Reshaping a minibinder for a Hydra latrotoxin-like protein

Tryptophan is the signature residue of this site on the alpha-latrotoxin-Lt1a-like protein of Hydra vulgaris, recurring across a surface it shares with tyrosines and glutamates. The binder is a helical miniprotein of 70 residues. Every structure and change in binding described here is predicted, not measured.

Target sequence: NKVDFAESIGKLDLIKLLIQLGKKGTEDVLKYLHSIGYRGTKSAITCAAINGHLEVVKYLHELGYRGKEWVITCAVINGHLEVVKYLHSIGYRGEEWTINYAAENGHLEVVKYLHSIGYRGEEWTINYAAENGHLEVLKYLRSIGYRVKEWTITCAAENGYECDKWIINDAKRKGKNAKQLLKVLIDLHSIGYKSTEKAIFYAKLAGYLEAFEYLR

Starting binder: NEEEERASSVMKMGHLEVDIALEIGNDEMLDAAYAKMRRRLGMTDDELDARFDDLEDEYPDEFEEWLASR

This is the structural model for those sequences.
Amino acid sequence: NKVDFAESIGKLDLIKLLIQLGKKGTEDVLKYLHSIGYRGTKSAITCAAINGHLEVVKYLHELGYRGKEWVITCAVINGHLEVVKYLHSIGYRGEEWTINYAAENGHLEVVKYLHSIGYRGEEWTINYAAENGHLEVLKYLRSIGYRVKEWTITCAAENGYECDKWIINDAKRKGKNAKQLLKVLIDLHSIGYKSTEKAIFYAKLAGYLEAFEYLR
Amino acid sequence: NEEEERASSVMKMGHLEVDIALEIGNDEMLDAAYAKMRRRLGMTDDELDARFDDLEDEYPDEFEEWLASR
Repeated sequence: NKVDFAESIGKLDLIKLLIQLGKKGTEDVLKYLHSIGYRGTKSAITCAAINGHLEVVKYLHELGYRGKEWVITCAVINGHLEVVKYLHSIGYRGEEWTINYAAENGHLEVVKYLHSIGYRGEEWTINYAAENGHLEVLKYLRSIGYRVKEWTITCAAENGYECDKWIINDAKRKGKNAKQLLKVLIDLHSIGYKSTEKAIFYAKLAGYLEAFEYLR
Repeated sequence: NEEEERASSVMKMGHLEVDIALEIGNDEMLDAAYAKMRRRLGMTDDELDARFDDLEDEYPDEFEEWLASR
């Protein structure tokens, strides 16, 4: 039965686990646990936002769970547009620089949404998109007035060299990281930004052979 | 100045990521937040120049090959 199960795993935050799993019926189980006095931590709504579970976020809010203002930022980091919209509608506000997270993580529609409701990033917001190879975000940010600087190209090239730890842990997930960074470098060149000797050298050391041949 | 403002941006984002990681109890996210903050703080023009100089010294054959390809 559900009570015995919850008691047998008593040290776990069962509410966070259920939210991470996102299975059909999660709301019913949460209602039952709540009815017998079991309560999750404040982090339950944060976990729902991180994982993009809109209906769970709504339900937790109805139950009176309230997170810190940066719960909306967690949804932004993870690209969950509908959760971002909902959290905004019920009063959550991130810092003005929250759009930086959408840019660095390549979440174009979240960038567009945040811009539409008044978020304005920082001068270097576009560099966060560039250094992570998010070409469509970079193009969008340029279209709304962000300026690219010479060291943006150098930072993008070097990021591949300094990301060996990240690449090894996810080396197979995104052979696309190098490909995305190459597309960003090509786009910046096409609009007149000159590569620097540093960017060319870093591209060679990073193993971005296509970028190295293109920049030289 | 612009470098101080960028460093401030990196620091405030990194600190928020640390707070999030601590609240959800995710050690991998915590380690990633610190690593990202250190990487970004090391990417000033002066530090890139210093690393470029170090790389020239450490990889002299590659550097000379690059010069020849110019």

The binder's first helix lies along target W70, W97, Y101, W124 and Y128, while its second offers positive charges to target E104 and E131. Each round starts from the best design so far and is compared with it.

1. A32->E + R70->K alters a helix 2 alanine with no lasting target contact and the binder's terminal arginine, which grazes target E197. The variant's predicted engagement with the target likely fades, and neither substitution stays. The new residues make as little contact as the old, but binder K36 and R40 lose their salt bridges to target E104 and E131, respectively, so the harm may be indirect.

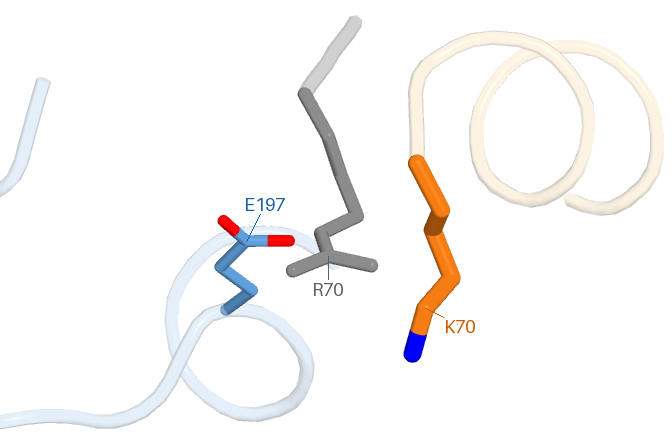
R70->K near target E197, with the old binder overlaid on the new pose, the old side chain gray, the new one orange and the target blue. Dashes in these pictures mark polar contacts in a single prediction; only those that persist from model to model count as bonds in the text.

2. L16->Q + L55->Y replaces a helix 1 leucine resting against target W70, W97 and Y101, and a loop leucine touching target Y161, Y202 and L205. What the pair produces is tighter predicted binding, and both are carried forward. Q16 stays against W70 and hydrogen-bonds to Y101, while Y55 touches only L205. Binder D19 also reaches target W70, and binder E23 bonds to target T46. Glutamine plausibly suits the polar edges of these rings, though neither substitution is tested alone.

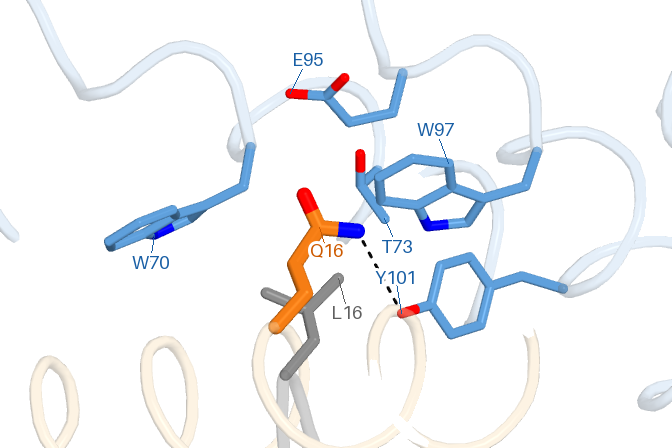
L16->Q among target W70, T73, E95, W97 and Y101.

3. R39->E + R51->L changes a helix 2 arginine paired with target E131 and a helix 3 arginine near the similarly charged target K165. Binding drops, per the model, and both arginines stay. The binder shifts, placing E39 near target D170 and leaving L51 without a regular partner. Trading a salt bridge for repulsion is a likely contributor.

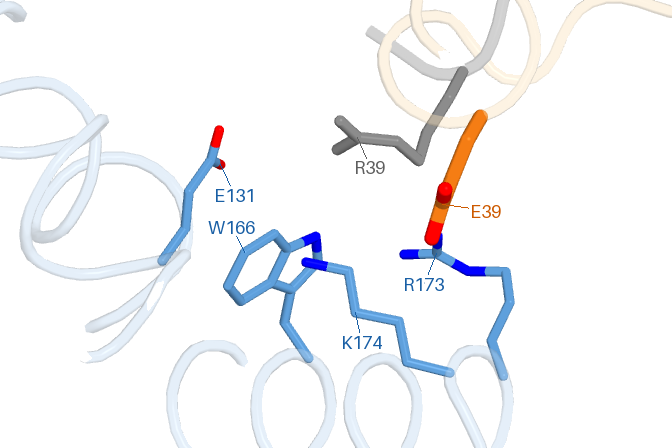
R39->E with target E131, W166, R173 and K174.

4. L48->Y puts a ring at a helix 3 position that currently has no stable target contact. Per the model, it probably does not alter affinity, so leucine remains. Although the binder moves, the tyrosine finds no partner either, which may explain the indifference.

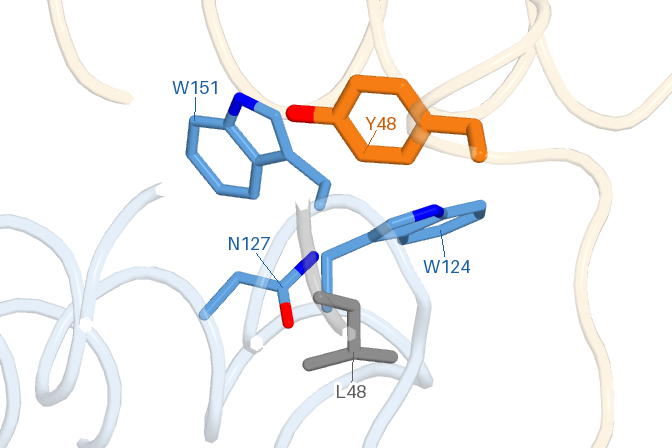
L48->Y with target W124, N127 and W151, the old binder overlaid on the new pose.

5. I20->A + K36->A shortens a helix 1 isoleucine lying against target W70 and C74, and a helix 2 lysine paired with target E104. The variant shows a large loss in predicted affinity and is set aside. It cannot be placed reliably on the target, so its contacts are unknown. Alanine supplies neither the hydrophobic bulk nor the charge, and either absence could be responsible.

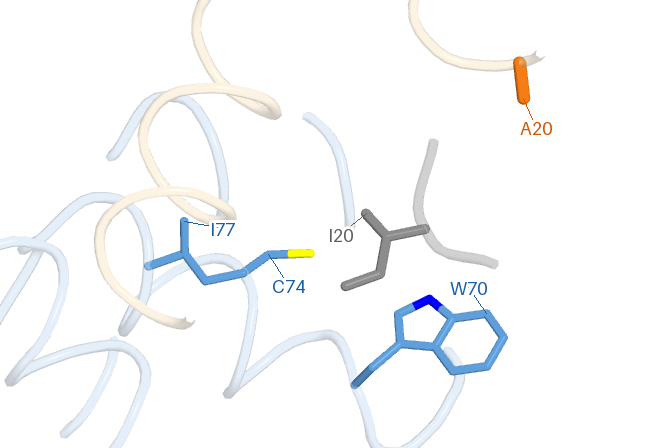
I20->A with target W70, C74 and I77, the variant overlaid on the earlier design's pose.

6. R39->L + R40->E replaces neighboring helix 2 arginines. Both pair with target E131, and R40 also pairs with target E104 and leans on target Y128. Modelled engagement likely fades sharply, and the arginines are retained. L39 holds no lasting contact, while E40 sets a negative charge beside E131. This acidic patch appears to need positive partners, and a new hydrogen bond from binder Q16 to target W97 does not compensate.

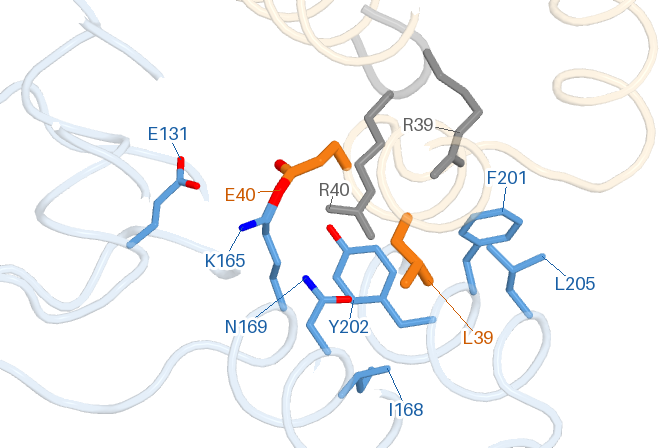
R39->L + R40->E with target E131, K165, I168, N169, F201, Y202 and L205, the old binder overlaid on the new pose.

7. V10->L enlarges a helix 1 residue that only brushes target Y128. What it produces is weaker predicted binding, so valine stays. Leucine does settle against Y128, but the binder shifts: its M13 leaves that ring, its S9 loses a hydrogen bond to target W124, and its R39 parts from target E131. The added bulk seems to win a local contact by displacing more useful ones.

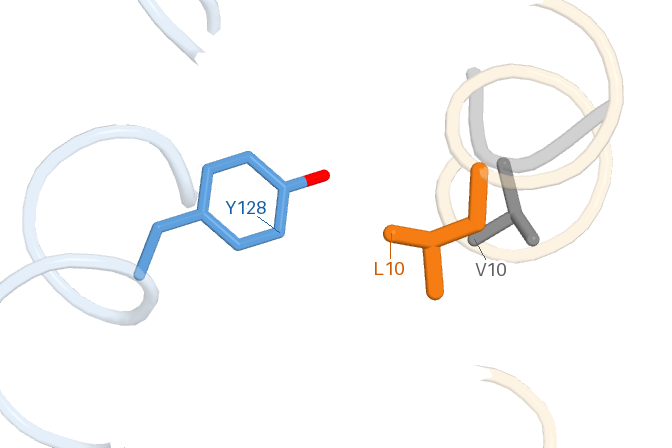
V10->L beside target Y128.

8. E5->L + L48->W changes a helix 1 glutamate lying against target W124 and the unengaged helix 3 leucine. Binding holds steady, per the model, and neither is adopted. L5 touches W124 as the glutamate does, and W48 finds no lasting contact. Extra hydrophobicity apparently offers little when it reaches nothing new.

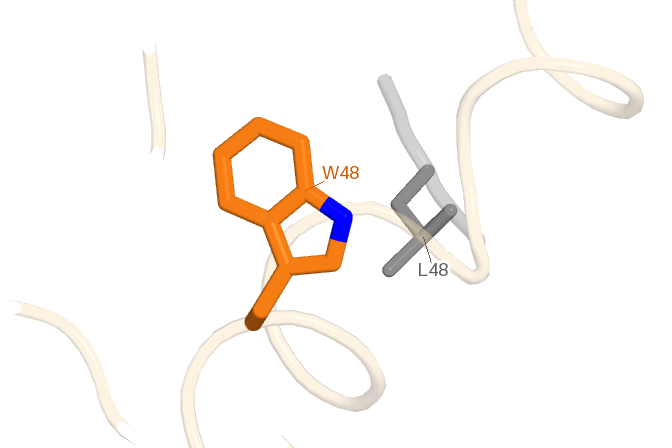
L48->W, the old binder overlaid on the new pose, with no target residue near enough to draw.

9. F52->V + F63->I replaces a helix 3 ring with no regular target partner and a helix 4 ring touching target F201. Per the model, affinity probably does not change, and both phenylalanines remain. V52 meets target Y202 and I63 keeps the F201 contact, suggesting that the interface does not depend on rings here.

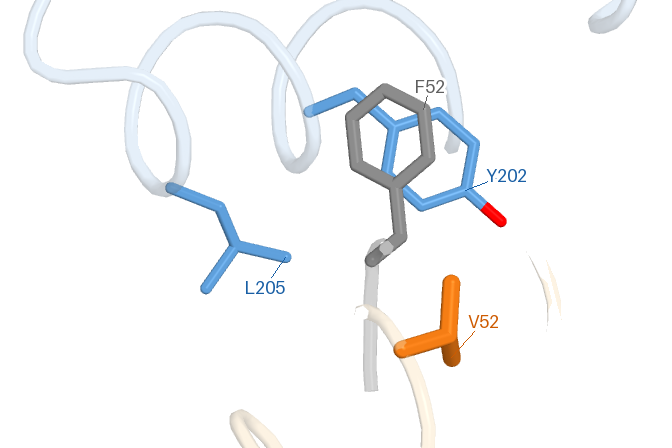
F52->V with target Y202 and L205, the old binder overlaid on the new pose.

10. R6->Y exchanges a helix 1 arginine that rests against target W124 and W151. The variant shows a gain in predicted affinity and becomes the best design so far. Tyrosine keeps both tryptophans and adds target Y128, probably because a broad ring fits this aromatic cluster better than a flexible, charged chain. Binder E2 now touches W124 as binder E5 and S9 let go of it, and binder Q16 settles against target W97.

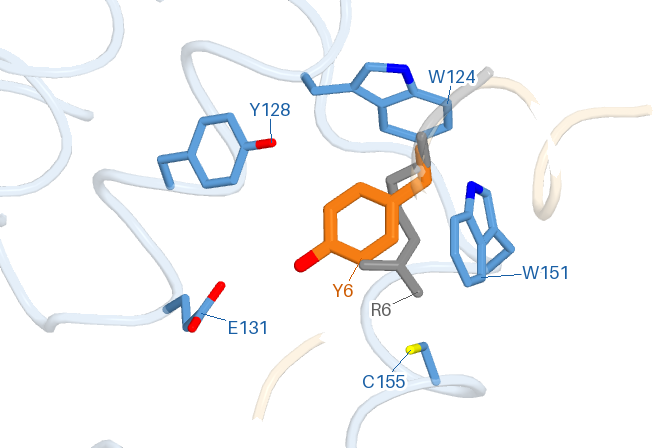
R6->Y among target W124, Y128, E131, W151 and C155.

11. Y6->L + R39->E changes that tyrosine, set against target W124, Y128 and W151, along with the arginine paired with target E131. Predicted engagement likely fades a great deal, and the pair is discarded. L6 reaches only W124, E39 has no stable partner, and binder K12 loses its salt bridge to target E122. Reduced aromatic contact and reversed charge may both contribute.

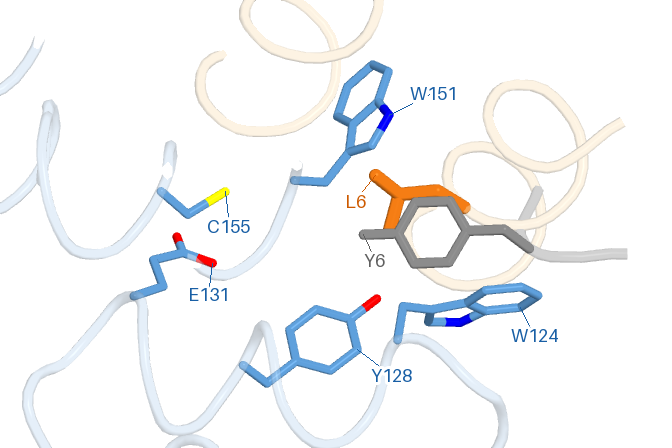
Y6->L among target W124, Y128, E131, W151 and C155.

12. K12->T + Q16->I alters the middle of helix 1. The lysine lies on target W97 and pairs with target E122; the glutamine touches target W70 and W97 and hydrogen-bonds to target Y101. What results is much weaker predicted binding, and neither is kept. In a shifted pose, T12 retains only W97 and I16 only W70. Losing the polar links probably outweighs the renewed contacts of binder E5 and S9 with target W124.

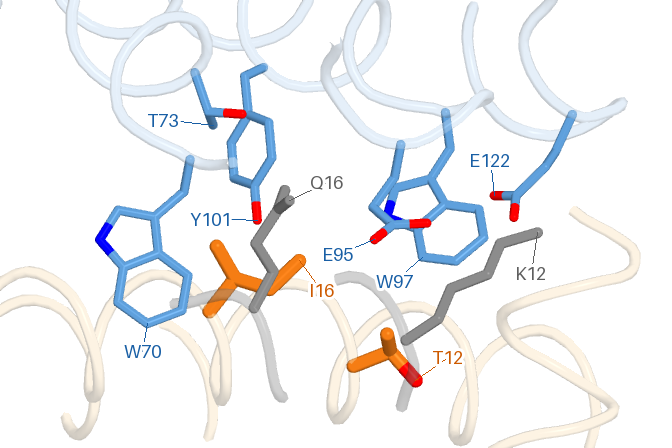
K12->T + Q16->I with target W70, T73, E95, W97, Y101 and E122.

13. W66->Y swaps a helix 4 ring that touches target I200. Binding stays level, per the model, and tryptophan remains. Y66 has no lasting contact, and the binder moves. Its E2 and V10 gain contacts with target K149 and Y128, while its Q16 and R39 lose their polar links to target Y101 and E131. These changes may roughly cancel.

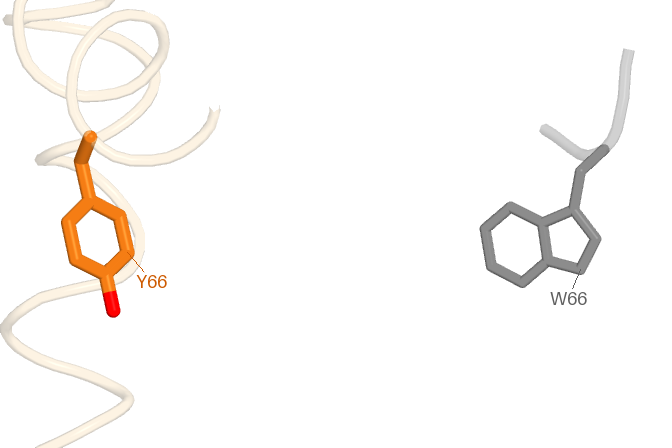
W66->Y, the old binder overlaid on the new pose, with no target residue near enough to draw.

14. K12->R + L67->R changes the lysine spanning target W97 and E122, and a helix 4 leucine that skims target E197. Per the model, this probably boosts affinity, and both are carried forward. R12 keeps the lysine's partners, while R67 has no steady one. The binder repositions, bringing its V10 onto target Y128 and its loop residue E58 against target W70 and into a salt bridge with target K68. Arginine's flat charged group may suit W97, but the gain could come from either substitution.

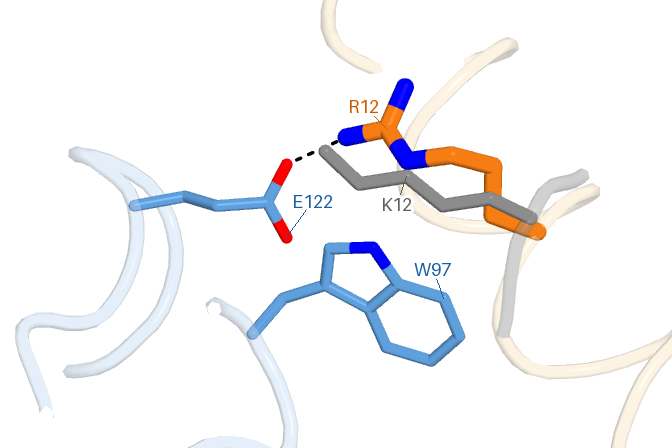
K12->R beside target W97 and E122.

15. S9->Q lengthens a helix 1 serine that hydrogen-bonds to target E122 and Y128. The variant shows a loss in computed affinity, so serine stays. Glutamine keeps the E122 bond and touches target W97 and W124, but gives up Y128. The binder shifts, and its V10 and E58 lose their recently gained contacts. A small side chain seems to let the helix seat better.

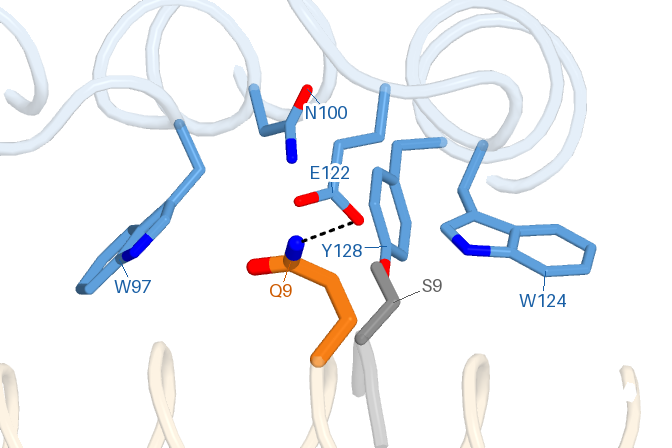
S9->Q among target W97, N100, E122, W124 and Y128.

The best design overall comes from round 14 and carries R6->Y + K12->R + L16->Q + L55->Y + L67->R. It is predicted to bind far better than the start, and its interface is modelled with confidence.

Final binder: NEEEEYASSVMRMGHQEVDIALEIGNDEMLDAAYAKMRRRLGMTDDELDARFDDYEDEYPDEFEEWRASR

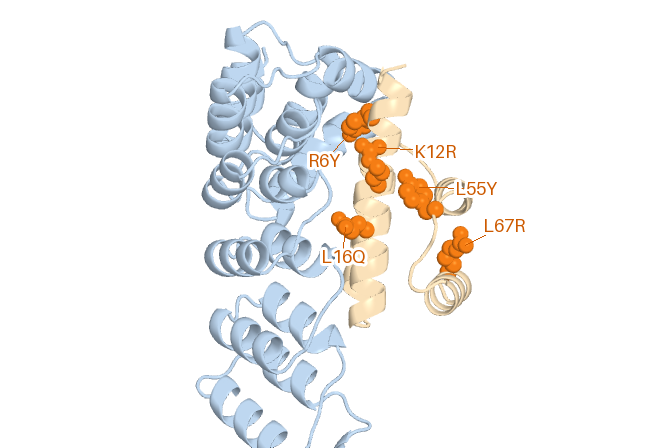
The final complex, with the target pale blue, the binder pale orange and side chains that differ from the start as orange spheres.

The predictions favor a first helix fitted closely to the target's aromatic surface. That means tyrosine at binder position 6 against target W124, Y128 and W151, a small hydrogen-bonding residue at 9, and compact valine at 10. Less certainly, because they are changed only in pairs, position 12 suits a long positive side chain, 16 a glutamine reaching target Y101, and 20 hydrophobic bulk. Binder M13, E23 and I24 also sit in the interface but are untested.

On helix 2, the predictions favor positive charges at 36, 39 and 40, facing target E104, E131 and, in the final pose, D170. Substitutions at binder positions 5, 48, 52, 63 and 66 make little computed difference. The changes to avoid are acids at 39 or 40, extra bulk at 9 or 10, and trimming side chains that already carry the interface.